# Minibinder design against a Bacillales ROK family protein

Target sequence, possibly a single domain of the protein: MHIAIDFGGTDIQIGLVQNGTVISKMRLPALSHGGLLRRLSDVIGSIYQLLSHSKSSISECTGIGLAAPGVVDPTSRTLLSINDKYSDAVGFPFEQWFEGVFELPCILENDARAALIGEAAYGVARDETDAVLIGVSRLLEMKQDKKTFTKLKGECKDI

Starting binder, 63 residues: MIDKDVIRELLKATGDLEKAFRGIVIYYKYQLEKELGKEYIEPSEEEKKKLYEIMKEIAKELQ

Computed backbone of the complex, before any changes:
Amino acid sequence: MHIAIDFGGTDIQIGLVQNGTVISKMRLPALSHGGLLRRLSDVIGSIYQLLSHSKSSISECTGIGLAAPGVVDPTSRTLLSINDKYSDAVGFPFEQWFEGVFELPCILENDARAALIGEAAYGVARDETDAVLIGVSRLLEMKQDKKTFTKLKGECKDI
Amino acid sequence: MIDKDVIRELLKATGDLEKAFRGIVIYYKYQLEKELGKEYIEPSEEEKKKLYEIMKEIAKELQ
Repeated sequence: MHIAIDFGGTDIQIGLVQNGTVISKMRLPALSHGGLLRRLSDVIGSIYQLLSHSKSSISECTGIGLAAPGVVDPTSRTLLSINDKYSDAVGFPFEQWFEGVFELPCILENDARAALIGEAAYGVARDETDAVLIGVSRLLEMKQDKKTFTKLKGECKDI
Repeated sequence: MIDKDVIRELLKATGDLEKAFRGIVIYYKYQLEKELGKEYIEPSEEEKKKLYEIMKEIAKELQ
């Protein structure tokens, strides 16, 4: 099961994704008067609320997917540019922070790119609001599959 | 320095001193790097120990 977070312009969407399906989600306002760390604390609180409501625990989670507006630097894995609502997040190490807090694999991607991946991979025909959450979950799967394939070395590449 | 009210909120949200501590250390490093420009700055072991003790006291207040 993956935790998926969409840092949207108006709302932050947080969801639990299992087998390409959003099984639970909630929203919180994107605007925070306390700055970035308060906003991150609110996100964590929402994650635990979703887990509780789904009768699940953090130990059942295998990764965290993050989507944000703006350009992701492929080397630093941080946001290079973002709108005014997230200006305090430029250069912030989102992947490292969530990996450090939860000790789970984390991936950051652009929200539009994540949406395209979600629509293409899982056939989200009608519910575009879930496409971003599904997309970052798929990216985690692809990263995990890539590691497995590399470890096996020399395995037939098409299955 | 990091605001104690924000530390308190992260402790509440995680319900776990160790998770909150790791998050605060990473955020503190980010703040130092931002303040000092391009220099790579690791918080010293002494700074981390001091922070951990502060967070431990705040966690006791929440219990």

The site on the target combines a helix carrying Leu37, Arg38, Ser41 and Ile44 with a stretch from Asp88 to Glu103 that includes Phe92, Trp97 and Val101. The binder's helix 1 lies mainly against the former and its helix 2 against the latter.

Nothing here has been assayed: all structures and effects on binding are a model's predictions. Each round mutates the working design, the best one so far, and is compared with it. Mutated residues always belong to the binder.

## Helix 1 and the near end of helix 2

Round 1 changes Ala13 to Gly in helix 1 and comes out behind in the prediction. The alanine methyl rests against the target's Ser41 and Ile44, whereas glycine only grazes Ile44, Gly45 and Tyr48. Losing the methyl probably loosens the fit, and glycine also tends to destabilize helices. Ala13 stays.

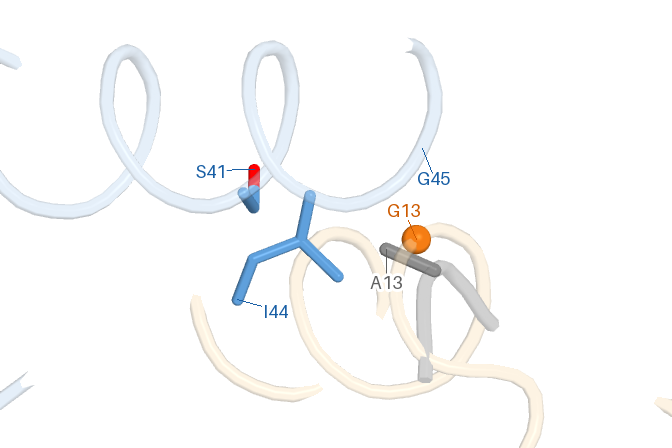
Ala13 to Gly beside the target's Ser41, Ile44 and Gly45, with the old side chain gray, the new one orange and target residues blue. Each close-up shows one of several predicted models, with close polar atoms joined by dashes; the text goes by what most predictions agree on, which may be fewer bonds.

Round 2, Asp5 to Glu in helix 1, finishes about level. Neither acid makes lasting contact with the target, so the extra length has little to act on. Binder Lys19 picks up a contact with target Phe102, without evident benefit, and the mutation is not kept.

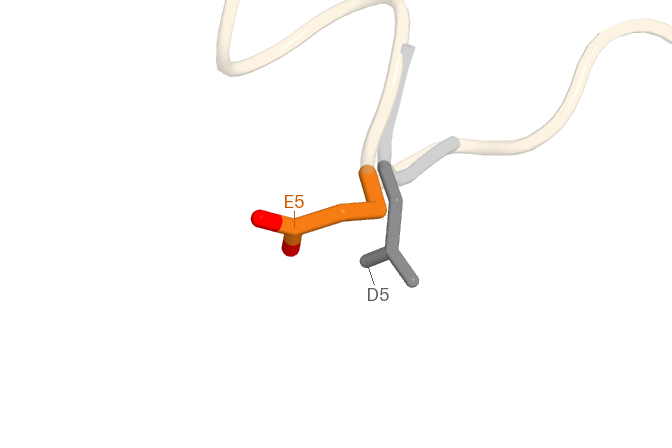
Asp5 to Glu, with no target residue close enough to draw.

In round 3, Lys19 to Met in helix 2 comes out ahead in the prediction. Lysine lies against the target's Val101, and methionine reaches both Val101 and Phe102. A flexible, uncharged side chain plausibly suits this nonpolar patch better than one ending in a charge. Met19 enters the working design.

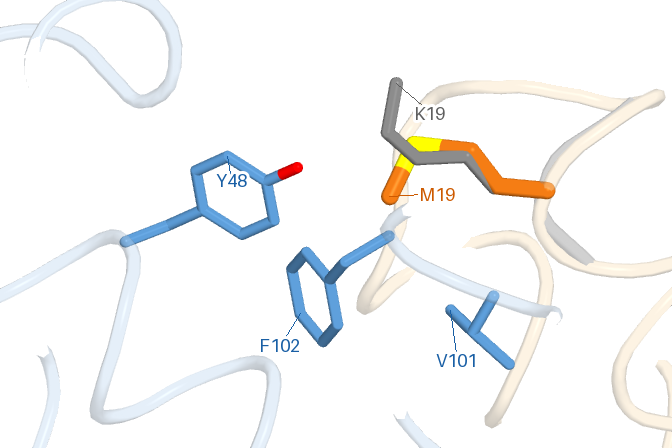
Lys19 to Met near the target's Tyr48, Val101 and Phe102.

## The surface around target Ser41 and Trp97

Round 4 combines Glu9 to Ala in helix 1 with Gly23 to Ser, Ile26 to Met and Lys34 to Gly in helix 2. It falls far behind, and the model cannot place the binder reliably. Beforehand, Glu9 and Lys34 only brush the target, while Ile26 leans on its Trp97 and the Gly23 backbone hydrogen-bonds to that same residue. A side chain at position 23 might crowd this close approach, but no mutation is isolated, and all are dropped.

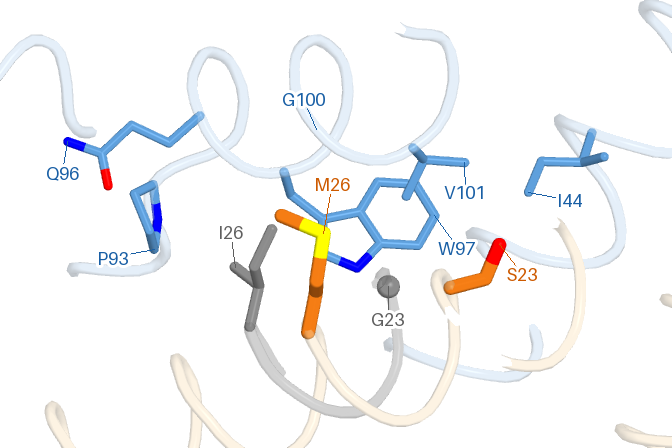
Ile26 to Met and Gly23 to Ser, with target residues including Gln96, Trp97, Gly100 and Val101.

Ala13 to Leu, in round 5, also lands far behind in the prediction. Leucine touches the target's Ser41 and Gly45 but gives up Ile44, and binder Leu10 loses its contact with target Trp97. The gap between the helices seems too tight for leucine, which may push them apart. Alanine is retained.

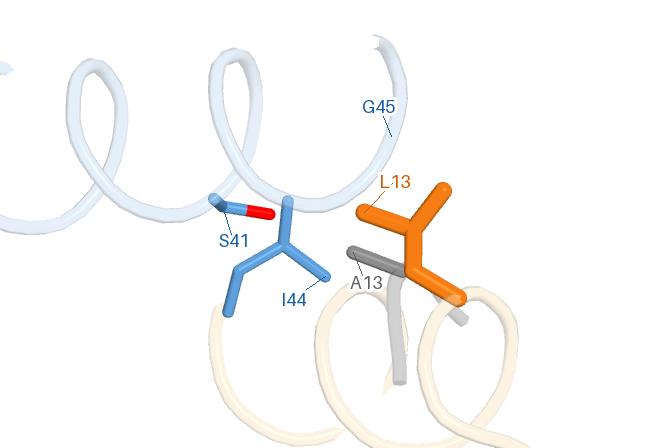
Ala13 to Leu facing the target's Ser41, Ile44 and Gly45.

Round 6 takes Leu10 to Glu in helix 1 and trails by a wide margin. Leucine nestles against the target's Ser41 and Trp97, while glutamate offers only a hydrogen bond to Ser41. That bond probably cannot repay the lost nonpolar contact and the cost of partly burying a charge, so Leu10 remains.

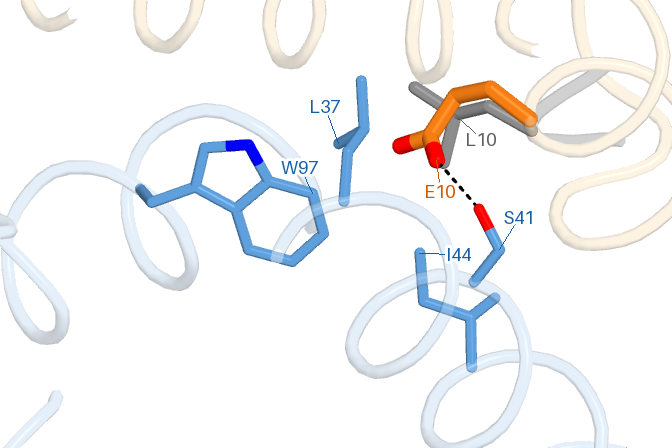
Leu10 to Glu among the target's Leu37, Ser41, Ile44 and Trp97.

Round 7 makes Thr14 to Leu in helix 1 together with Met19 to Ile, Arg22 to Glu and Tyr27 to Met in helix 2. It comes out far behind in the prediction and is discarded. Leu14 adds target Val101 to threonine's contact with Ile44, Ile19 loses target Phe102, and Met27 trades target Leu36 for Leu40 and Trp97. Elsewhere, binder Asp3 gains a salt bridge to target Arg38 and binder Val6 leaves target Leu37.

The sharpest chemical change is at position 22. Arginine forms a salt bridge with the target's Glu103 and hydrogen-bonds to the backbone of Gly100 and Val101, whereas glutamate merely touches Gly100. This charge reversal is a likely contributor, though it is not tested alone.

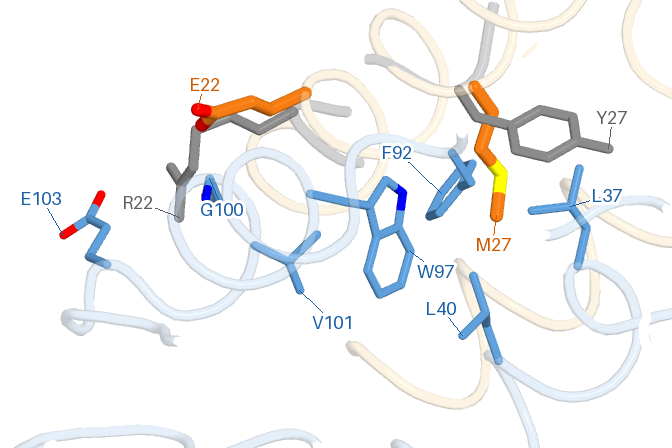
Tyr27 to Met and Arg22 to Glu, with target residues including Leu37, Phe92, Trp97, Gly100 and Glu103.

## The target loop at Phe92 and the facing helices

With Tyr30 to Leu in helix 2, round 8 ends far behind. Tyrosine lies along the target's Gly91, Phe92 and Pro93 and hydrogen-bonds to the backbone of Asp88 and Val90. Leucine cannot form those bonds and shifts from Gly91 toward Gln96 and Trp97. Despite some new contacts elsewhere, binder Leu10, Ala13 and Arg22 each lose one, suggesting that the ring helps seat the whole binder. Tyr30 stays.

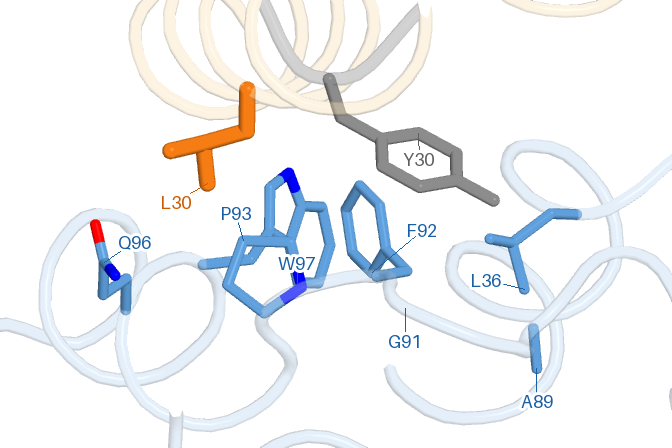
Tyr30 to Leu by the target's Gly91, Phe92, Pro93, Gln96 and Trp97.

Round 9 returns to Ala13 to Gly, now with Met19 present, and comes out far behind in the prediction. Glycine again makes only glancing contacts around the target's Ser41 and Ile44, and a new hydrogen bond from the binder's Glu9 backbone to Ser41 does not compensate. The contacts do not explain why the loss is larger this time. Alanine is kept.

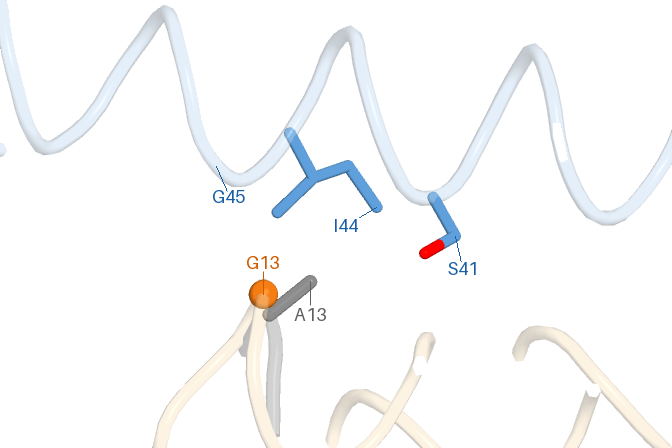
Ala13 to Gly opposite the target's Ser41, Ile44 and Gly45.

Round 10 joins Leu10 to Ser and Thr14 to Arg in helix 1 with Tyr30 to Leu. The result is far behind, with no trustworthy binding geometry, and is set aside. Leu30 is already unfavorable alone, and serine removes most of the side chain that meets target Trp97. Arginine replaces a small residue beside the target's nonpolar Ile44, but its share of the loss is unknown.

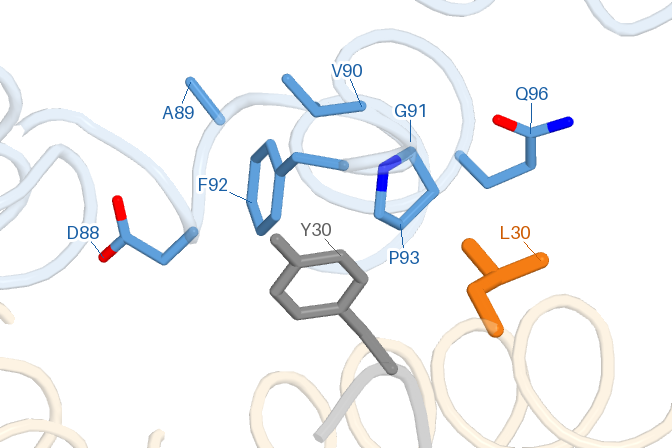
Tyr30 to Leu with the target stretch from Asp88 to Pro93, plus Gln96.

In round 11, Tyr30 to Trp accompanies Tyr40 to Asn and Ile41 to Val, both in a binder loop, and the design comes out ahead in the prediction. Tryptophan keeps the contacts with the target's Gly91, Phe92 and Pro93, adds Leu36, and hydrogen-bonds to the backbone of Gly91 in place of Asp88 and Val90. Binder Val6 also meets target Arg38, and binder Glu9 forms a salt bridge with it.

The loop positions stay clear of the target, so the broader ring is the likeliest source of the gain, although it is not isolated. All three mutations are carried forward.

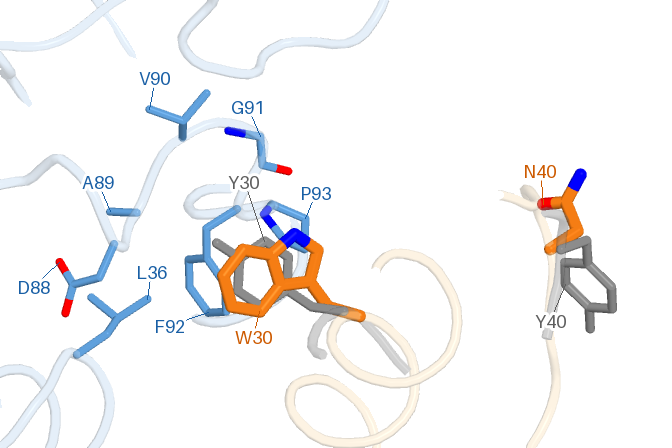
Tyr30 to Trp and Tyr40 to Asn, shown with the target's Leu36 and Asp88 through Pro93.

Round 12, Ile24 to Val in helix 2, leaves the prediction about level. Isoleucine only skims the target's Leu37, and the shorter valine has no lasting contact. The salt bridge from binder Glu9 to target Arg38 also disappears, which suggests that neither contact carries much weight. The working design keeps Ile24.

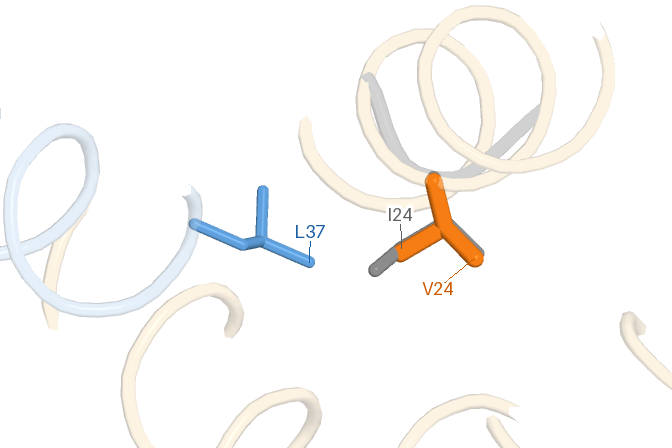
Ile24 to Val near the target's Leu37.

Round 13 brings together Trp30 to Phe and two binder loop mutations, Asn40 to Tyr and Pro43 to Leu. It comes out behind and is not adopted. Phenylalanine still covers the target's Gly91, Phe92 and Pro93, but misses Leu36 and has no donor for the backbone hydrogen bond. Binder Glu9 also lets go of target Arg38. The ring change could explain the loss, though the loop mutations, away from the target, might affect the fold.

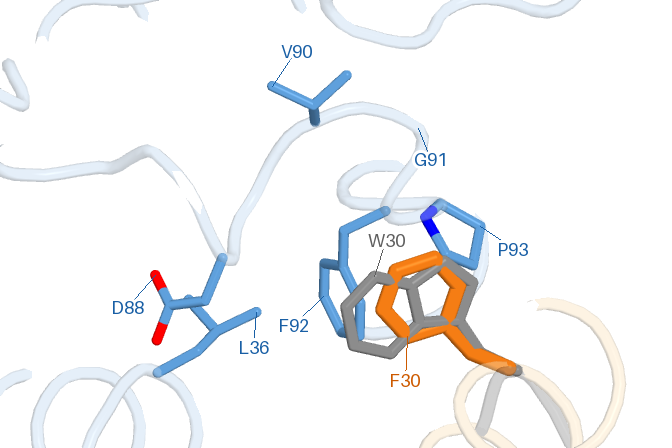
Trp30 to Phe alongside the target's Leu36, Asp88 and Val90 through Pro93.

## Helix 3 and the face toward target Leu37 and Ser41

Glu53 to Asp, in round 14, is neither ahead nor behind to any real degree. This helix 3 position has no persistent target contact with either residue, and the charge is unchanged. The working design stays as it is.

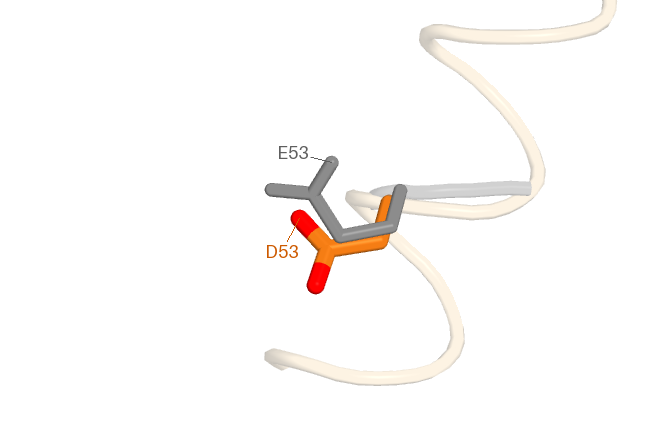
Glu53 to Asp, with no target residue near enough to be shown.

Round 15 couples Val6 to Glu and Ile7 to Met in helix 1 with Glu53 to Asp and Ile54 to Thr in helix 3. It comes out ahead in the prediction, and all four are kept. Glu6 retains valine's contact with target Leu37 but loses the one with Arg38, and no salt bridge replaces it. The other mutated positions stay off the target, while binder Tyr27 gains target Leu40. These contacts do not clearly explain the gain, and Asp53 alone makes little difference.

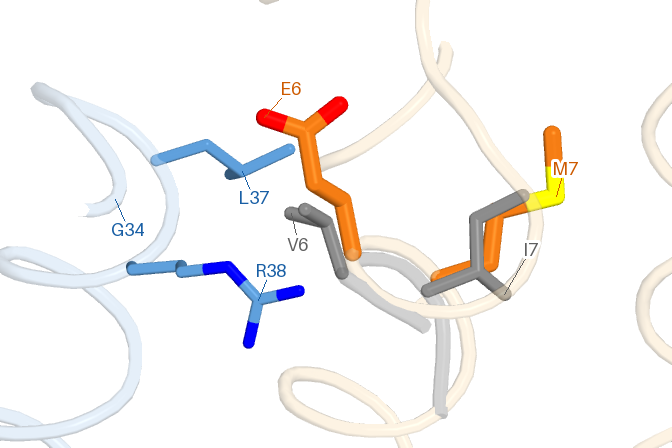
Val6 to Glu and Ile7 to Met near the target's Gly34, Leu37 and Arg38.

Round 16 introduces Ile2 to Trp in the binder's N-terminal loop, Ala13 to Glu and Tyr27 to Asp, and falls behind. Trp2 loses a faint contact with target Leu37. Glu13 lies against the target's Ser41, Ile44 and Gly45 but brings its negative charge near Asp42. Tyr27 sits against the target's Leu36, Leu37, Leu40 and Phe92, a nonpolar patch that aspartate hardly reaches. Repulsion and lost packing may both contribute, and none of the mutations is kept.

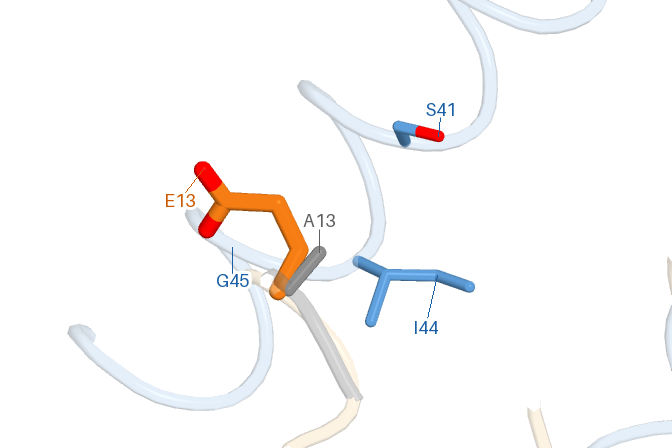
Ala13 to Glu next to the target's Ser41, Ile44 and Gly45.

Round 17 tries Asp3 to Ser in the N-terminal loop with Leu10 to Phe and Ala13 to Val, and comes out about level. Ser3 gives up a marginal contact with target Arg38. Phe10 keeps the target's Ser41 and Trp97 and adds Val101, but loses a backbone hydrogen bond to Ser41, while Val13 adds Gly45. Binder Met19 also reaches target Tyr48, and binder Tyr27 hydrogen-bonds to the backbone of target Leu37. The extra contacts bring no net predicted benefit, so the working design is unchanged.

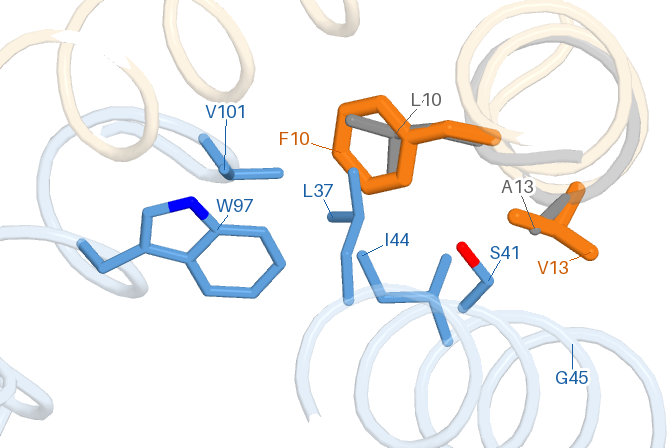
Leu10 to Phe and Ala13 to Val, with target residues including Ser41, Ile44, Gly45, Trp97 and Val101.

## The complete interface

The best design overall comes from round 15: MIDKDEMRELLKATGDLEMAFRGIVIYYKWQLEKELGKENVEPSEEEKKKLYDTMKEIAKELQ

It carries Glu6, Met7, Met19, Trp30, Asn40, Val41, Asp53 and Thr54 as changes from the start. It comes out far ahead of the starting binder in the prediction, with a confidently modelled interface.

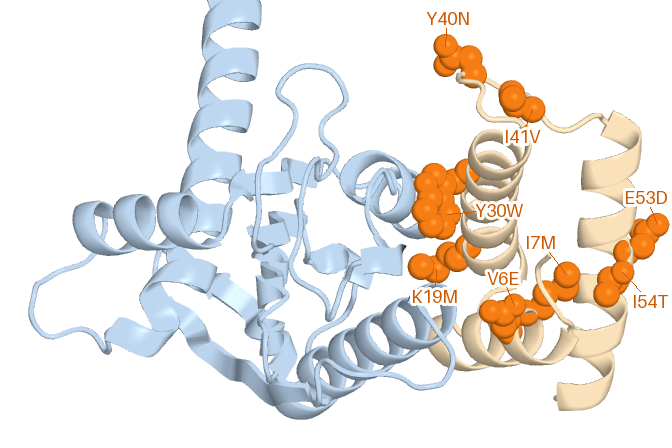
The whole final complex, with the target pale blue, the binder pale orange and side chains that differ from the start as orange spheres.

## What the target wants from a binder

On helix 1, the predictions favor a nonpolar residue at position 10, against the target's Ser41 and Trp97, and a small one at 13, against Ser41 and Ile44. Leucine and alanine serve well, and phenylalanine and valine appear tolerated together. Glutamate at 10 and glycine or leucine at 13 are best avoided.

On helix 2, they favor methionine over lysine at 19, by the target's Val101 and Phe102. Position 30 does best with a large aromatic that can also hydrogen-bond to the backbone around target Gly91. Tryptophan appears in the best design, tyrosine also fits, and leucine is strongly disfavored.

The modelled interface also relies on Arg22 pairing with target Glu103, Gly23 and Ile26 sitting against target Trp97, and Tyr27 covering the target's leucine patch and Phe92. These positions change only in combination, so the case for keeping them and avoiding acids at 22 and 27 is less direct. Conservative swaps at binder positions 5, 24 and 53 make little predicted difference.